# Mutational analysis of a minibinder against a Nocardioides transcriptional regulator

The target was a winged helix family transcriptional regulator from Nocardioides.

Target sequence: MLAVQDVRLDPGSRRVWRGETEIRLSRKEFQLLHALMVRPGDIVTRGELMADVWQTSFYTNSKTIDVHLGWLRRKLGDDPRSPTLITTHRGRGLRFEASADTVAS

Starting minibinder sequence: ASTDKEIEIEQYIKIFYDLMEDLRENLRTTTGTGTLTATDITTIFNTLNDLANDLKNLLPSTGTTTGTATQIYYEFLRFFNYFKRLFRDYRRRY

Modelled complex:
Amino acid sequence: MLAVQDVRLDPGSRRVWRGETEIRLSRKEFQLLHALMVRPGDIVTRGELMADVWQTSFYTNSKTIDVHLGWLRRKLGDDPRSPTLITTHRGRGLRFEASADTVAS
Amino acid sequence: ASTDKEIEIEQYIKIFYDLMEDLRENLRTTTGTGTLTATDITTIFNTLNDLANDLKNLLPSTGTTTGTATQIYYEFLRFFNYFKRLFRDYRRRY
């Protein structure tokens, strides 16, 4: 069981919760979230995500990450204009934030 | 040479299949939380077109495509056509 902020992820059952609410994710949405939550606070590069989630070594773009991130953020209630869970770091990758400092007191 | 190219084509097709399956799953949501907006539909369609164009550019343009790569490409087209029907049905509900 991984737990970061109020998100819990069980790799064995492939289940995810935001607070007390279970969130239904597609397979790739779950795998994307899992790859980020394994390294909270660390930037995971787009190349690492393509390799780990999509098992590809011959990619020319990673637009499928952006599509799945959009769905993932919406299902988690993570506002892309002011994210507290998953942040985009242009030119570097994605990060699951270890804390929601902007919303925590 | 051709083996490396076939592996690359298969990886692009796998990315496309995974995206199509996830999109189909998001279209089947009846709870209202998975409803797609017109902007979502346009963005997803453009992404699928870009992936399809990338795949098409990896295949020979004429005459020499054979075997597994050709069959995989036609399975991709079959799923893409099925998916276009889902888009039409989705739009008719709105």

All structures and binding outcomes below are computed predictions, not measurements.

1. The variant carrying E8Q (helix 1), L36G (a loop) and I44K (helix 2) was far inferior to the starting design by the score. It could not be placed reliably on the target. I44 had rested against target V67 and W71, a hydrophobic surface probably unsuited to lysine, although the other mutations may have contributed.

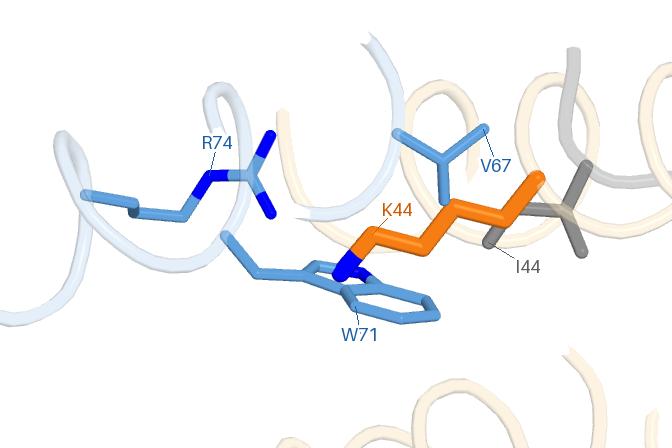
I44K overlaid on the earlier pose near target V67, W71 and R74, with the old side chain gray, the new one orange and target residues blue. In every panel, a dashed line is a polar contact in that particular model; the text counts only contacts that most of the models share.

2. Y12H and L23E in helix 1, with D50N and D54E in helix 2, also proved far inferior, leaving the binding mode uncertain. Y12 had contacted target Y59 and T60, D50 had paired with target K63, and L23 had touched target W71. Placing a charge against that tryptophan was one plausible cost.

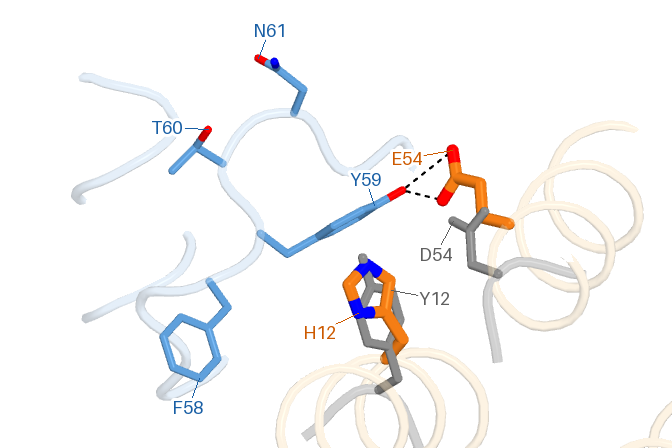
Y12H and D54E near target F58, Y59, T60 and N61.

3. Combining E8R with the helix 2 mutations D40E and T47A gave a superior score and became the current lead. R8 still touched target F58, while the longer E40 kept the salt bridge to target R74 and reached W71. A47 retained target K63 but released V67, which binder T43 now contacted along with D66. No mutation's contribution was isolated.

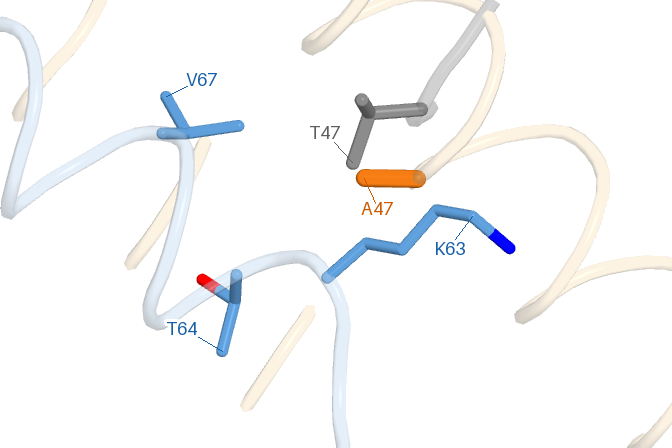
T47A near target K63, T64 and V67.

4. With Y12L and D54E, the variant was superior by the score and replaced the current lead. Y12 had by now only grazed target Y59, whereas L12 lay against both F58 and Y59. Binder E54 and L51 also gained contact with Y59, suggesting a better enclosure of this aromatic target loop.

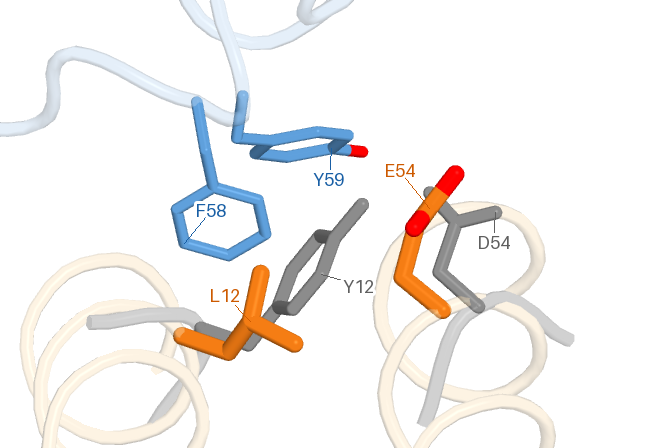
Y12L and D54E near target F58 and Y59.

5. R8K and E25K, both in helix 1, left the score essentially unchanged, and the current lead was retained. Lysine, long and cationic like arginine, preserved the contact with target F58. Position 25 lost only a marginal approach to target S26.

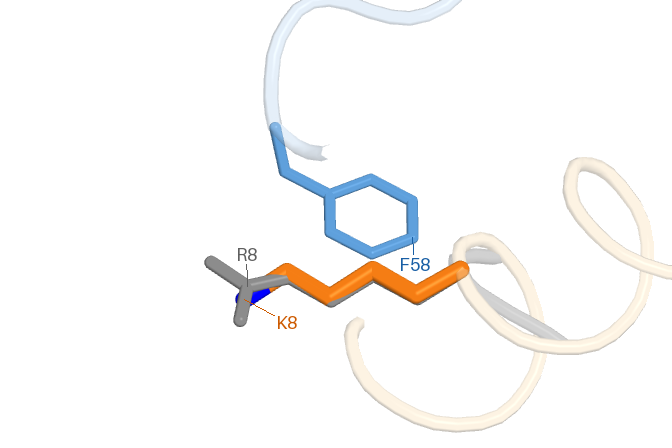
R8K beside target F58.

6. The variant with L12M, I15P, T43V and E54K scored as far inferior. M12 lost target Y59, K54 scarcely reached it, and V43 moved from target D66 to V67. P15 kept target W54 but lost T56 and T64. Proline probably distorted helix 1, consistent with binder Q11 losing its hydrogen bonds to target Q55 and T56.

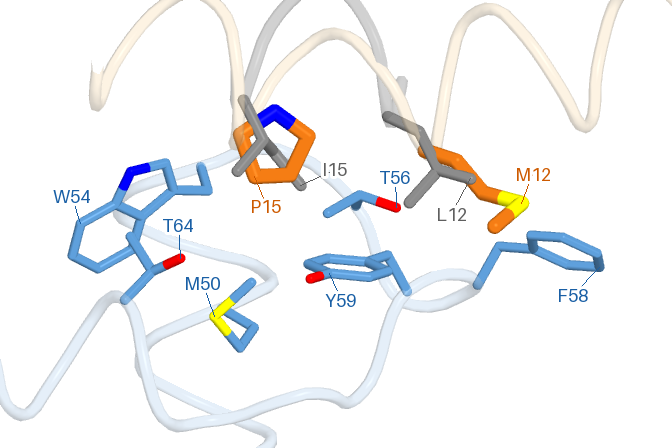
I15P and L12M near target W54, T56, F58, Y59 and T64.

7. Pairing D18A in helix 1 with E40R produced a far inferior variant, for which no dependable complex emerged. D18 and E40 had formed salt bridges with target K28 and R74, respectively. Removing both, along with the packing of D18 against K28, may have been more than the interface could absorb.

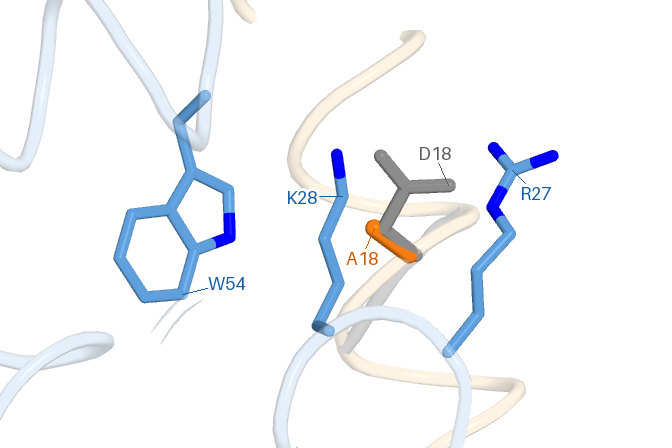
D18A overlaid on the earlier pose near target R27, K28 and W54.

8. R8Y, L19Y, D22L and A47V together were far inferior by the score, and the binder's position was unresolved. In helix 1, L19 had fitted against target V67 and W71, where tyrosine may have been too large. D22 had hydrogen-bonded to target S26 and H68, which a leucine side chain cannot do.

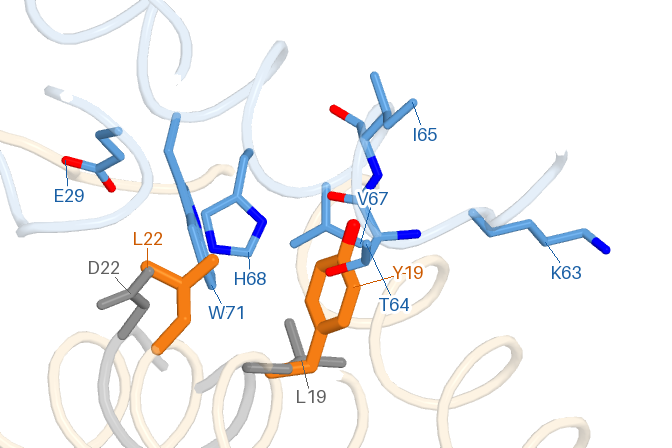
L19Y and D22L overlaid on the earlier pose near target V67, H68 and W71.

9. A47L with E54V scored on a par with the current lead and was not adopted. L47 reached target Y59, K63 and T64, and V54 touched F58 and Y59. However, binder L19 lost target V67 and W71, and binder D50 exchanged its salt bridge for hydrogen bonds to target Y59 and N61. Gains and losses apparently cancelled.

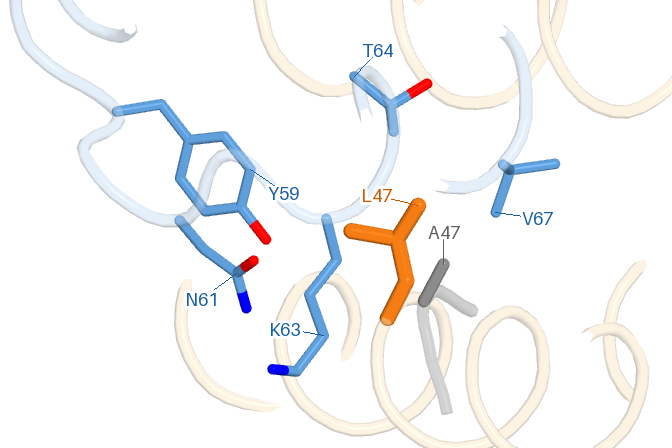
A47L near target Y59, K63, T64 and V67.

10. Introducing L12R, L23Y, E25I and L51A made the design far inferior. Y23 maintained contact with target W71, and I25 remained peripheral. R12 kept target Y59 but lost F58, while A51 in helix 2 no longer reached Y59. Thinner hydrophobic cover over this loop was a likely cause.

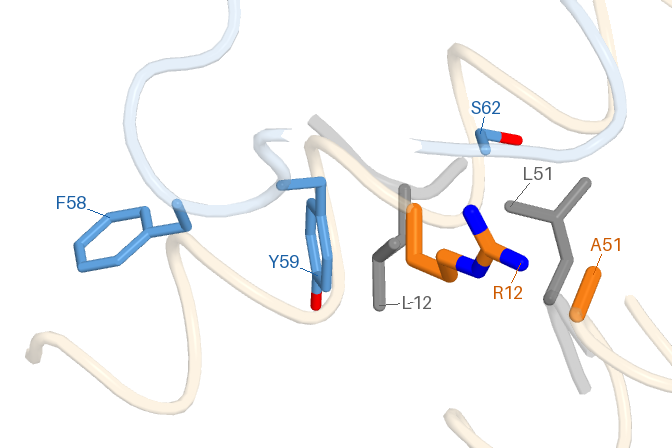
L12R and L51A near target F58 and Y59.

11. The helix 1 mutations R8V, D22Y, N26V and T29W yielded a far inferior score. Y22 gained a hydrogen bond to target E29 but forfeited those to S26 and H68. V26 lost the asparagine's bonds to target E29 and K75. V8 still touched target F58 and W29 reached W71, but this packing apparently could not replace the polar network.

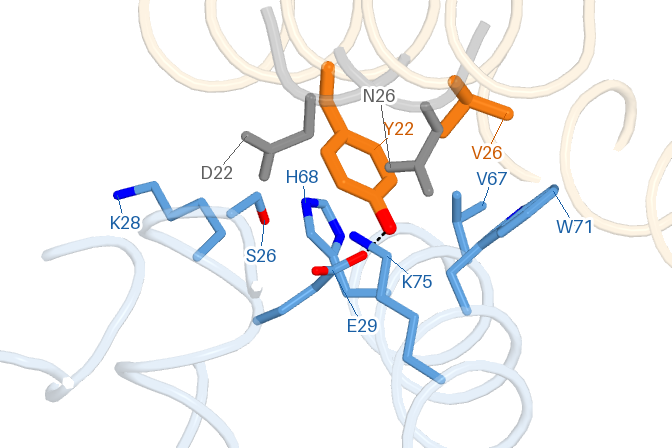
D22Y and N26V near target S26, E29, H68, W71 and K75.

12. For E40K with E54A, the score was comparable to that of the current lead, which stayed in place. The salt bridge to target R74 disappeared and position 54 largely withdrew from target Y59, while binder L58 gained target F58. Neither glutamate appeared essential, so charge reversal at position 40 was unlikely to explain variant 7 alone.

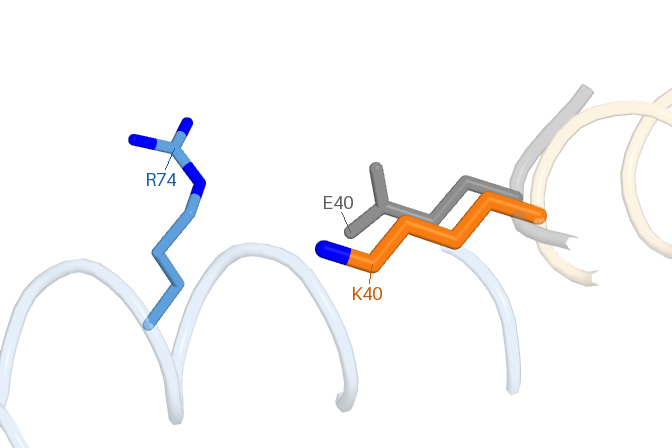
E40K beside target R74.

13. I15Y combined with D18G was far inferior, with no trustworthy docking arrangement. I15 had nestled against target W54, T56 and T64, where tyrosine might not fit. Glycine removed the side chain that met target K28 and may also have weakened helix 1.

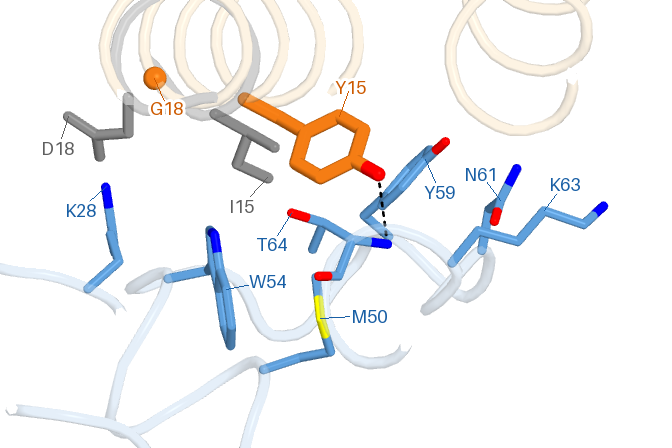
I15Y and D18G overlaid on the earlier pose near target K28, M50, W54 and T64.

14. E25A, T43L and the binder loop mutation T64R made no appreciable difference to the score and were not kept. L43 contacted target D66 as threonine had, while A25 and R64 made no sustained contact. The interface was accordingly little altered.

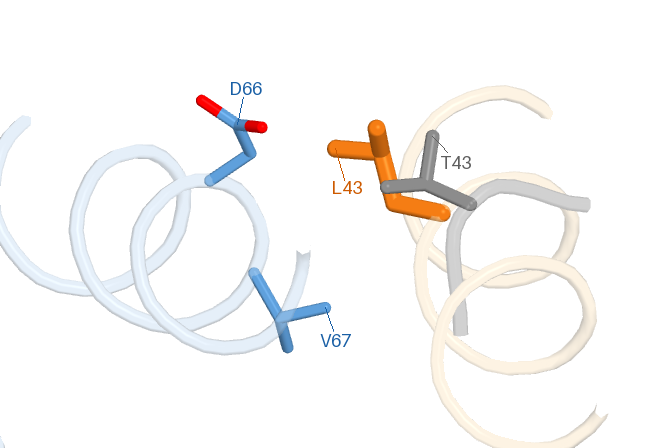
T43L near target D66 and V67.

15. By the score, R8F with N26F was inferior to the current lead. F8 touched target F58 and Y59, and F26 lay against target W71, R74 and K75. The hydrogen bonds from position 26 to target E29 and K75 were lost, however, as was binder L19's contact with W71. Added aromatic surface seemed insufficient compensation.

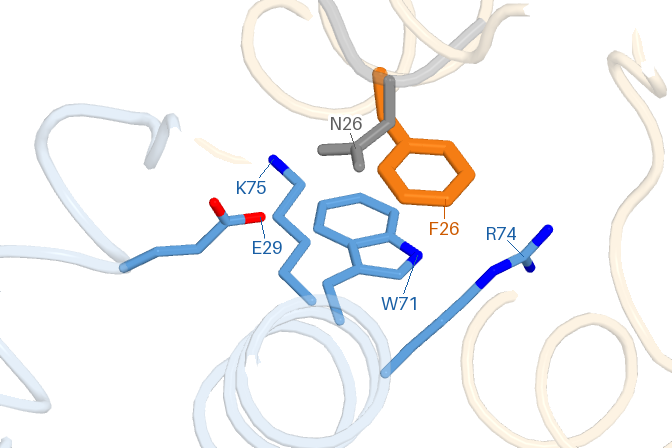
N26F near target E29, W71, R74 and K75.

16. An inferior variant resulted from E25A, N26I, T35P (a loop) and Y82D (helix 3). I26 kept target W71 but lost the bonds to E29 and K75, and binder D22 lost its bond to target S26. The binder loop gained hydrogen bonds to target R74, while position 82 stayed outside the interface. Every tested replacement of N26 accompanied a decline, implicating its amide, though none was tested alone.

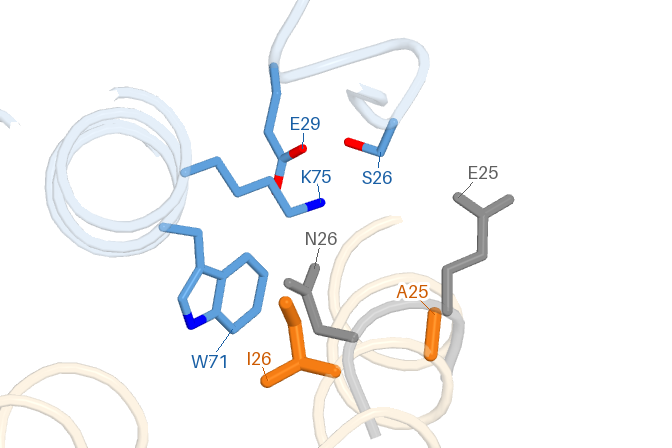
N26I and E25A near target S26, E29, W71 and K75.

17. D18F, L23M, A47I and D50G scored level with the current lead and did not displace it. The salt bridges to target K28 and K63 vanished, but F18 lay against target R27 and K28, I47 against K63 and T64, and M23 against W71. Given the outcomes with alanine and glycine, position 18 may have needed side-chain contact more than charge.

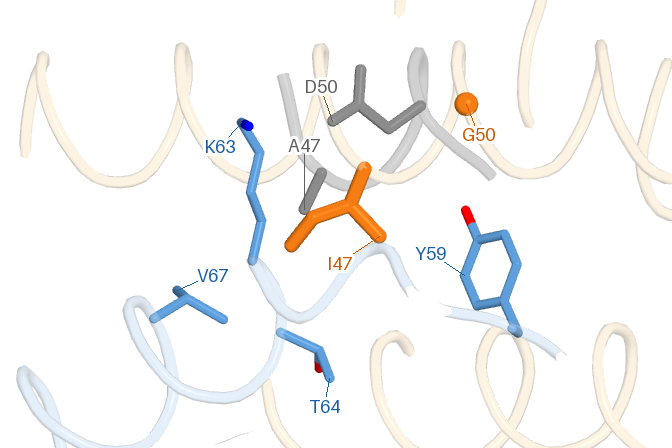
A47I and D50G near target Y59, K63, T64 and V67.

18. T30E and T31V in helix 1, with A52L and N53T in helix 2, were superior by the score and became the current lead. T30 had made no lasting contact, whereas E30 hydrogen-bonded to target W71 and formed a salt bridge with R74. The other mutated residues stayed off the target, making E30 the likeliest contributor, although effects on the binder's fold could not be excluded.

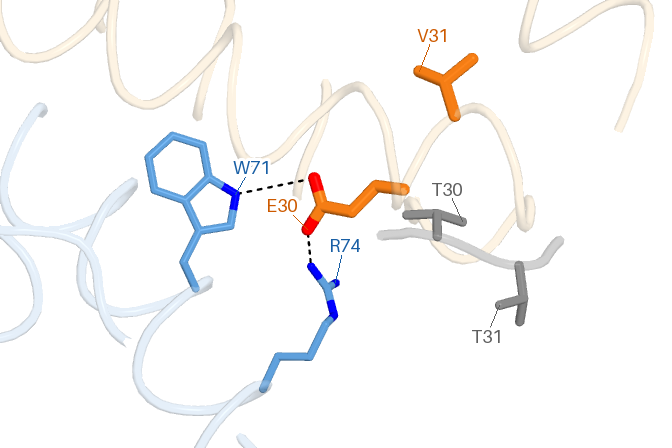
T30E and T31V near target W71 and R74, with the old binder overlaid on the new pose.

Variant 18 was the best design overall. It accumulated the mutations of variants 3, 4 and 18, had a confidently modelled interface, and was far superior to the starting design by the score.

Final sequence: ASTDKEIRIEQLIKIFYDLMEDLRENLRTEVGTGTLTATEITTIFNALNDLLTELKNLLPSTGTTTGTATQIYYEFLRFFNYFKRLFRDYRRRY

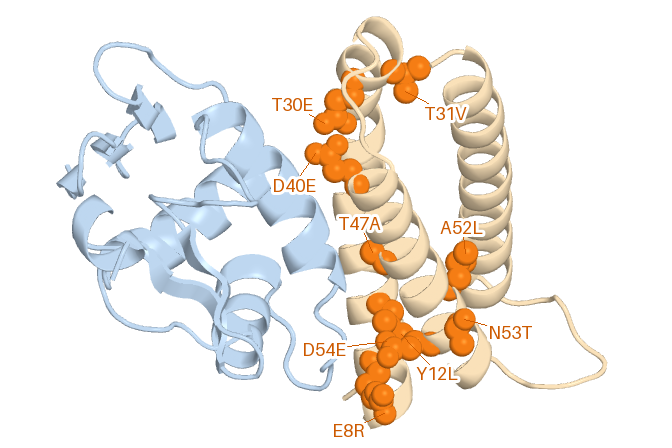
The final complex, with the target pale blue, the binder pale orange and side chains differing from the start as orange spheres.

Because mutations were made in groups, individual preferences remain inferences. The predictions favored aliphatic binder residues on the target's hydrophobic surfaces: L12 and L51 at Y59, I15 at W54 and T64, and L19, L23 and I44 across V67 and W71. They also favored precise hydrogen bonding, from binder Q11 to target T56 and S57, D22 to S26 and H68, and N26 to E29 and K75. Arginine or lysine at position 8 suited target F58, and glutamate at position 30 suited target W71 and R74.

The salt bridges from binder D18, E40 and D50 appeared replaceable, and positions 25, 43, 47 and 54 tolerated some variation. The predictions disfavored hydrophobic replacements of D22 or N26, proline or tyrosine at 15, tyrosine at 19, very small residues at 18, and charges at 12, 23 or 44.